The target is a ubiquitin-like protein from Blastocystis, with this sequence: MDFVAKKETGEAKPEGEDTIVIRVCDSEGNNVHFRVKSNTKMKKVFKNYSSKMGRDQSYFRFMYDGRCIGQDDTPESLGMEDGDHIDCELEQVGGF

The site spans several strands and neighbouring loops. The binder is an antibody Fv, which starts as: VH: EVQLQQSGPELVQPGASVKISCKTSGYDFTYYLMHWVKQSHGKSLEWIGGIMPLYDKTSYKQSFKDKATLTVDKSSSTAYMELNSLTSEDSAVYYCATGMLKYWGQGTLVTVSA VL: DILLTQSPAILSVSPGERVSFSCRASQSVSIKLHWFQQRINGSPRLLIEYASSLKSGIPSRFSGSGSGTDFTLTINSVESEDIADYYCQQTLSTPTTFGSGTKLEIK

Backbone model:
């Protein structure tokens, strides 16, 4: 399970594994990339992102296509595709 | 098929209030932000505010905090915006929109008569 | 609030011409800049998300580019159905804001 940001090299995916890149865009203009499997629970992305930003996860709200993302959602359950964006907003301002 | 169906046109007198409805279908209403947008005749779009039905949480543009009130009824998948103390400056088309503004209602014309 | 300045206010072109719409932000919005079309008496229609991501169902003659403060929407061969107002929107900072719009006219 790979949550490390990667440069795309144009290489074929590893045999026997489907992963997608998701892009977390925050309110400060940062754009952090994660490579995940389609069944990765989003709480893992939120934990890694929040740790990278030095904040508790409750400080943020994560949105996909205008939808609030739950901790047990997956890229598959959300219908995400490779290169899709997630918006990360500050919870303290009402999430908008 | 996602649909946002707004209530019909309103002709109201100054000082009155109006409550615009936005009935939704075809998606999971509870999990998506609902936005409200004002468009005065011949002018650009202005964000009024939004509501997250999941938590019943609202955010407003500062200029609309004393003008608009956003609510939802989760059981009927319907969002509402109430505008109070209407003046001629409030005459506009009002839209609801969701899904990062991919889906829009048809608009509700509010006309405040002199 | 982030001001989005669209120029020109009116574009008048012939069918088949390439046209570009400019949107400039008063401060960086990274790639959180989106483009809408609004035909007369219609609701806004989302064309482009995140500066350059073409929405499903939008004709491929539309494209977007830019990041930071300067953004461009391009129609590579204008058709009569493209007569509309075009707006940019930023979603980096609350409140989300829209540009003043550019009206596309066909000669």

Target residues at the site include the loop from Y64 to C68, basic R61, acidic D87 and E89, and terminal F96. Binder residues are marked VH or VL, and all others belong to the target. Numbering is sequential along each chain. All structures and effects on binding here are computed predictions, not laboratory measurements.

Problem. How does M to Q at position 100 of VH compare with the starting design in affinity?

Solution. It is predicted to outperform it. In CDR-H3, methionine rests against target D65. Glutamine keeps that contact and adds a backbone-to-backbone hydrogen bond, while VH Y32 also reaches D65. A polar residue plausibly suits this acidic neighbour better. This becomes the working design.

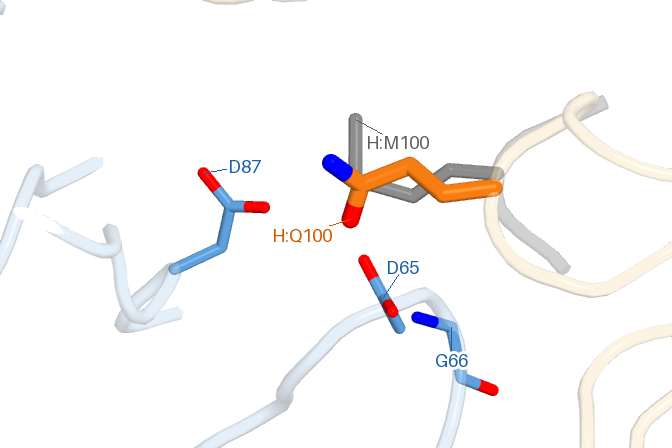
M to Q at VH position 100 near D65, G66 and D87, with the old side chain gray, the new orange and target residues blue. Throughout, dashed lines are the polar contacts of just the one model drawn; some don't hold up in repeat predictions, and the text doesn't count them.

Problem. Rank Y to N at position 31 of VH, plus L to Y at position 92 of VL, against the working design: which binds more strongly?

Solution. The working design, by a wide predicted margin. VH Y31 lies against target R67 and shares a backbone hydrogen bond with C68, while VL L92 touches S27. The mutant cannot be placed reliably, and neither mutation can be blamed alone.

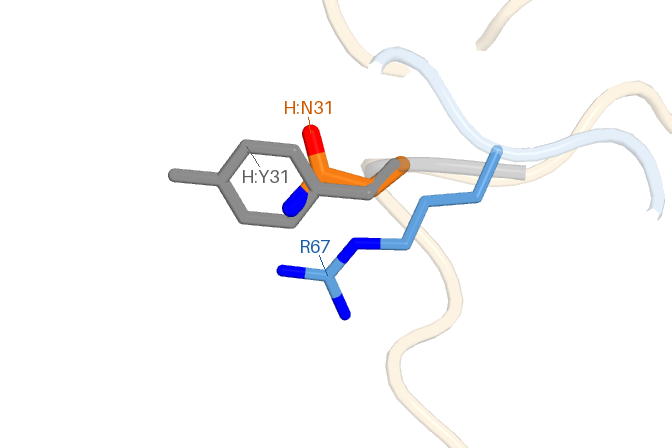
Y to N at VH position 31, with target R67.

Problem. Does binding get worse or better with Y to F at position 31 of VH and K to Y at position 55 of VL?

Solution. Most likely neither, the prediction says. VH F31 preserves the R67 and C68 contacts, suggesting the hydroxyl is dispensable. VL position 55 loses only a glancing contact with D65. Elsewhere, VH K102 gains a salt bridge to D65 while some packing on G66 and C68 disappears. Neither mutation is kept.

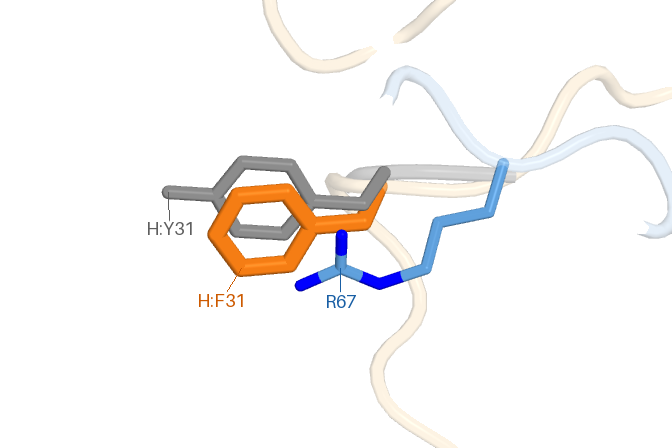
Y to F at VH position 31, with target R67.

Problem. Does Y to V at position 50 of VL strengthen binding?

Solution. No, predicted binding gets much weaker. This CDR-L2 tyrosine leans on target H85 and hydrogen-bonds to D87. Valine is short and has no hydroxyl, so it probably loses both, although the mutant's modelled placement is too uncertain to confirm this.

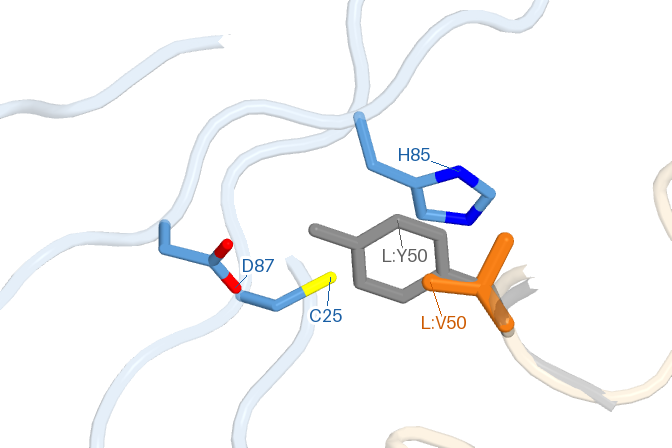
Y to V at VL position 50, overlaid on the earlier pose, with target C25, H85 and D87.

Problem. Compare Y to R at position 55 and G to S at position 99, both in VH, with the working design: which binds more tightly?

Solution. The working design does, as modelled. VH position 55 trades packing on R61 and C68 for a salt bridge with E91. VH S99 hydrogen-bonds to D65, which glycine only grazes, but VH Q100 loses its backbone bond there. That loss, or placing arginine near positive R61, may outweigh the new bonds.

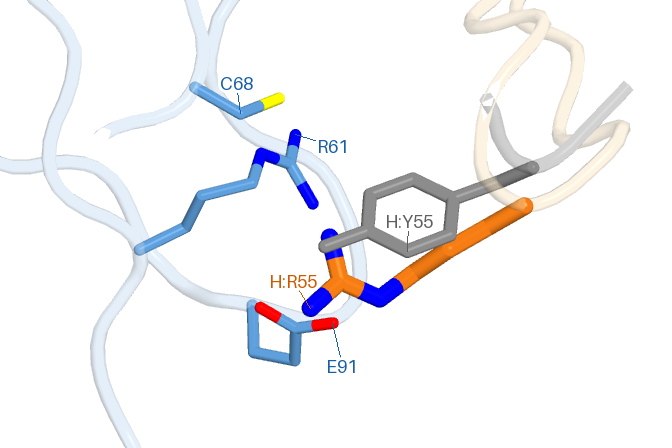
Y to R at VH position 55, with target R61, C68 and E91.

Problem. If the binder carries L to P at position 92 of VL, does binding get stronger?

Solution. No, it is expected to weaken sharply. Leucine in CDR-L3 sits against target S27, and the mutant yields no dependable complex. Proline restricts the backbone and may distort this loop.

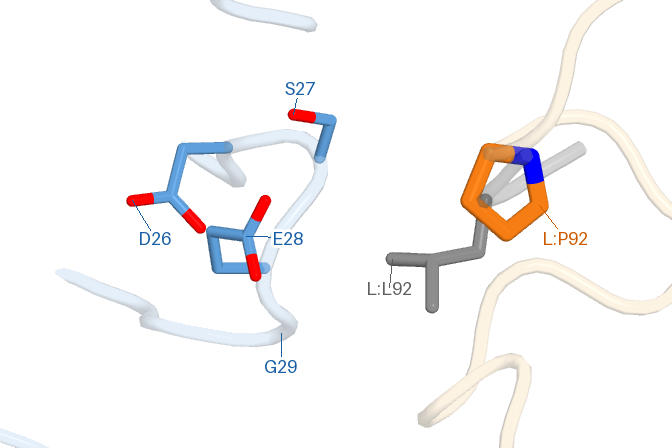
L to P at VL position 92, with target D26 through G29.

Problem. How does L to I at position 92 of VL compare with the working design in affinity?

Solution. The predictions match closely. Isoleucine, similarly sized and hydrophobic, touches S27 as leucine does, though VH L54 loses contact with C68. Leucine stays.

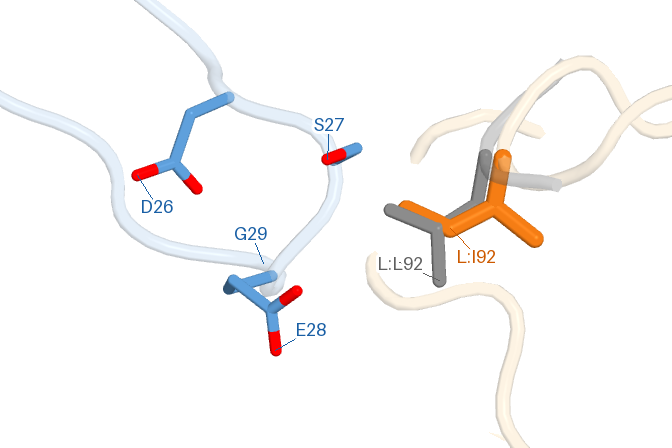
L to I at VL position 92, with target D26 through G29.

Problem. Rank G to K at position 99 of VH, plus S to L at position 53 of VL, against the working design: which binds more strongly?

Solution. The working design is predicted to be far stronger. VH G99 only brushes D65, as VL S53 does H85, and the mutant has no trustworthy arrangement to inspect. Lysine might crowd CDR-H3 despite its complementary charge, but the two effects cannot be separated.

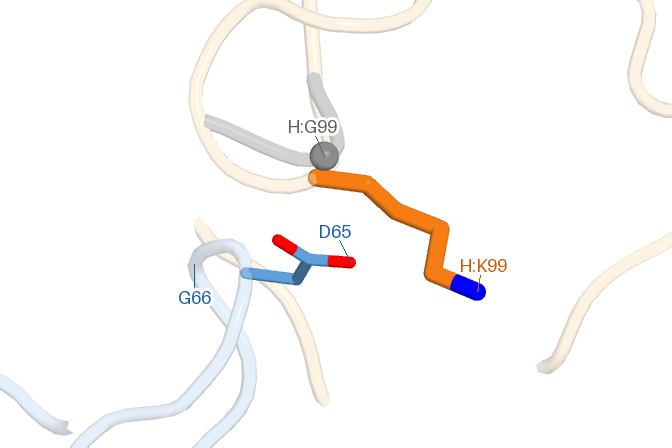
G to K at VH position 99, overlaid on the earlier pose, with target D65 and G66.

Problem. Does binding get worse or better with Y to R at position 32 of VH?

Solution. Most likely neither, as computed. Tyrosine covers target D65, G66 and R67, whereas arginine hydrogen-bonds to Y64 and forms a salt bridge with D65. The binder shifts, gaining contacts with E81 but losing backbone bonds to G66 and C68. Gains and losses apparently cancel, and tyrosine stays.

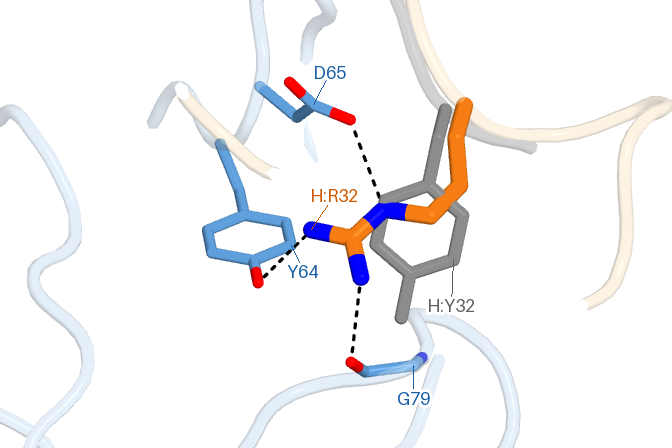
Y to R at VH position 32, with the old binder overlaid on the new pose beside target Y64, D65 and G79.

Problem. Do Y to F at position 55 of VH and K to T at position 32 of VL strengthen binding?

Solution. No, modelled binding gets far weaker. VH Y55 contacts R61 and C68. VL K32 forms salt bridges with D87 and E89 and hydrogen-bonds to the backbone of C25 and D26. Threonine lacks that reach and charge, a plausible cause, but the mutations come together and their new contacts are unresolved.

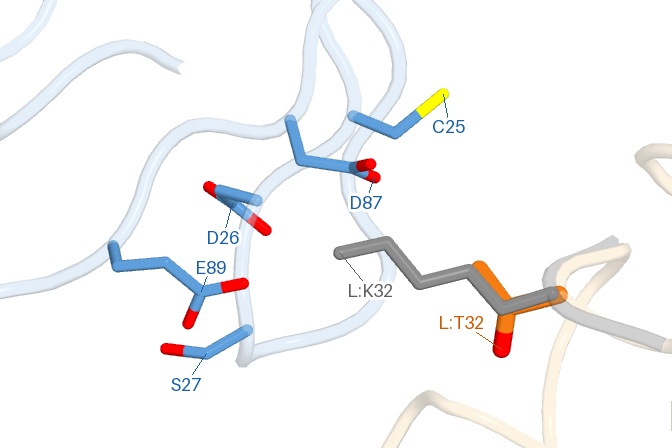
K to T at VL position 32, overlaid on the earlier pose, with target C25, D26, D87 and E89.

Problem. Compare Y to M at position 50 and S to R at position 53, both in VL, with the working design: which binds more tightly?

Solution. The prediction strongly favors the working design and leaves the mutant's placement uncertain. Methionine cannot reproduce tyrosine's ring against H85 or its hydrogen bond to D87, echoing valine. Arginine, replacing a serine that just skims H85, may also contribute.

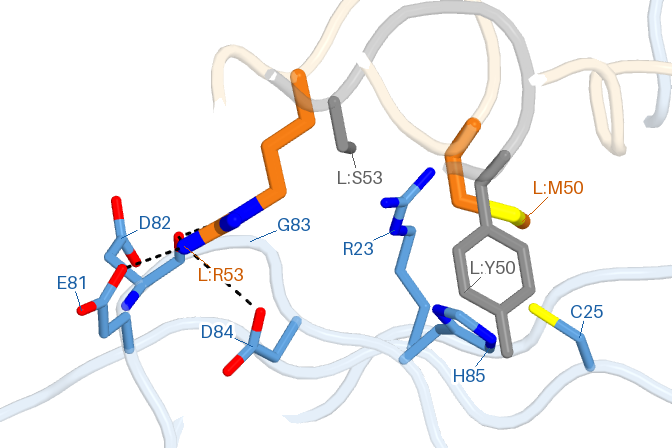
Y to M at VL position 50 and S to R at VL position 53, with target R23, C25 and E81 through H85.

Problem. If the binder carries S to P at position 53 of VL, does binding get stronger?

Solution. No, it is expected to stay about the same. Serine hardly meets H85 and proline makes no lasting contact, so little seems at stake here. VH K102 gains a salt bridge with D65 without evident benefit. Serine stays.

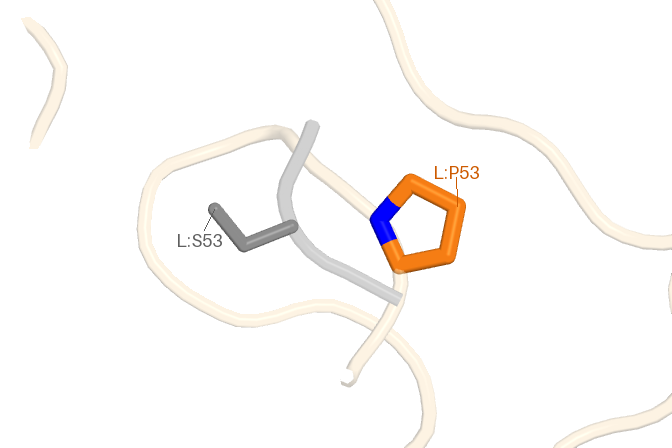
S to P at VL position 53, with the old binder overlaid on the new pose.

Problem. How does a design with I to T at position 51 and Y to F at position 55, both in VH, compare with the working design in affinity?

Solution. It is predicted to outperform it. In CDR-H2, VH T51 grazes F96, where isoleucine makes no steady contact, and VH F55 touches R61 and C68 more lightly than tyrosine. VH H35 and VH M52 now meet F96, and the latter trades C68 for R61. This repacking may explain the gain, though neither mutation is isolated. Both join the working design. The result also points to losing VL K32 as the likelier cause of that earlier pair's decline.

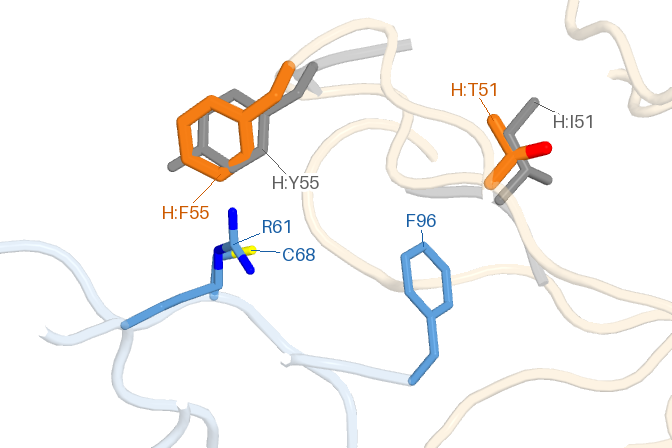
I to T at VH position 51 and Y to F at VH position 55, with target R61, C68 and F96.

Problem. Rank K to E at position 57 of VH against the working design: which binds more strongly?

Solution. The mutant appears stronger in the prediction. Lysine hydrogen-bonds to the backbone of target Q92 but sits near positive R61. Glutamate turns that repulsion into a salt bridge, which apparently outweighs the nearness of acidic E91 and the loss of the newly gained packing on F96 and R61. The mutation is kept.

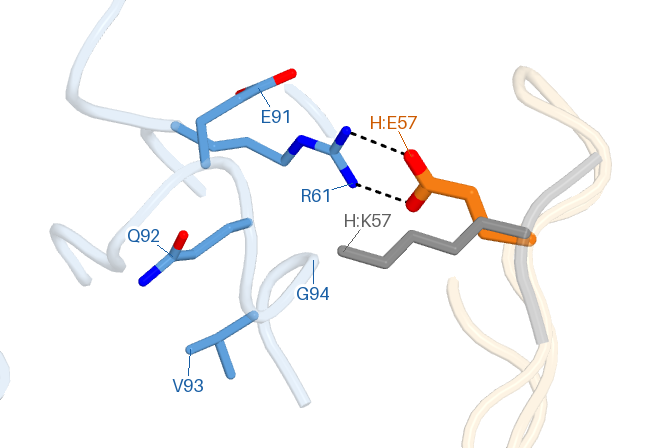
K to E at VH position 57, with target R61, E91 and Q92.

Problem. On this updated working design, does binding get worse or better with L to I at position 92 of VL?

Solution. Most likely neither, again by prediction. Isoleucine retains the S27 contact, while VL S30 and VL I31 lose their contacts with G29 and N31 at no clear cost. Leucine stays.

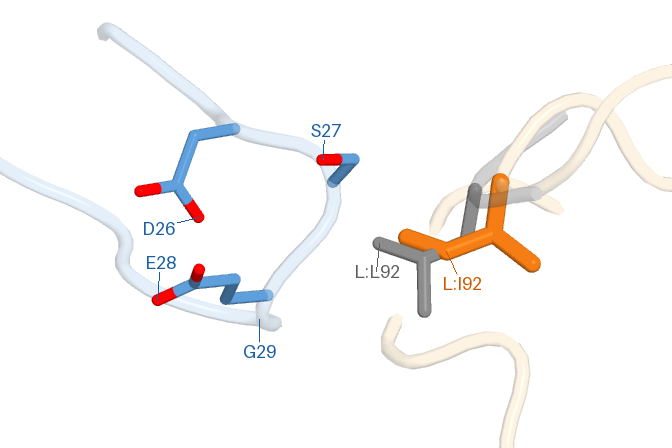
L to I at VL position 92, beside target D26 through G29.

The best design overall carries T51, F55, E57 and Q100, all in VH: VH: EVQLQQSGPELVQPGASVKISCKTSGYDFTYYLMHWVKQSHGKSLEWIGGTMPLFDETSYKQSFKDKATLTVDKSSSTAYMELNSLTSEDSAVYYCATGQLKYWGQGTLVTVSA VL: DILLTQSPAILSVSPGERVSFSCRASQSVSIKLHWFQQRINGSPRLLIEYASSLKSGIPSRFSGSGSGTDFTLTINSVESEDIADYYCQQTLSTPTTFGSGTKLEIK

It is predicted to bind far better than the starting design, with moderate confidence in the modelled interface.

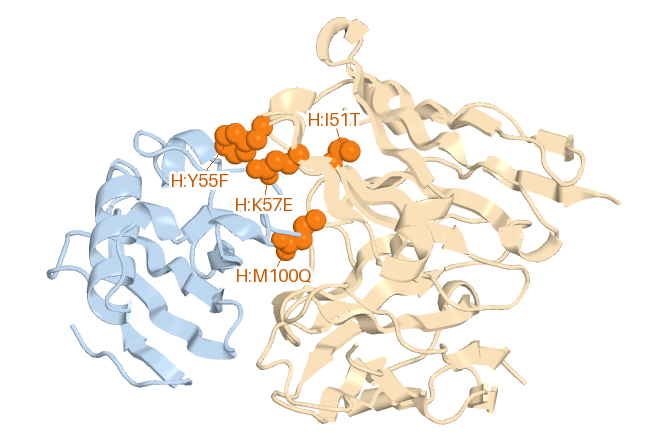
The final complex, with the target pale blue, the binder pale orange and the mutated side chains as orange spheres.

For this target, the predictions favor complementary charges: an acid at VH position 57 facing R61 and, probably, lysine at VL position 32 facing D87 and E89. They also favor glutamine at VH position 100 beside D65 and tyrosine at VL position 50 against H85 and D87. An aromatic ring at VH position 31 seems to suit R67, leucine or isoleucine at VL position 92 suits S27, and VH T51 and VH F55 help as a pair. Hydrophobic VH L33 and VH W47 cover F96, though their importance is untested.

The predictions argue against proline at VL position 92 and against replacing VL Y50 with a nonaromatic residue. More tentatively, since these come from paired mutations, they disfavor arginine at VH position 55 and lysine at VH position 99. A new salt bridge appears to offer little when backbone hydrogen bonds to the target loop from D65 to C68 are lost in exchange.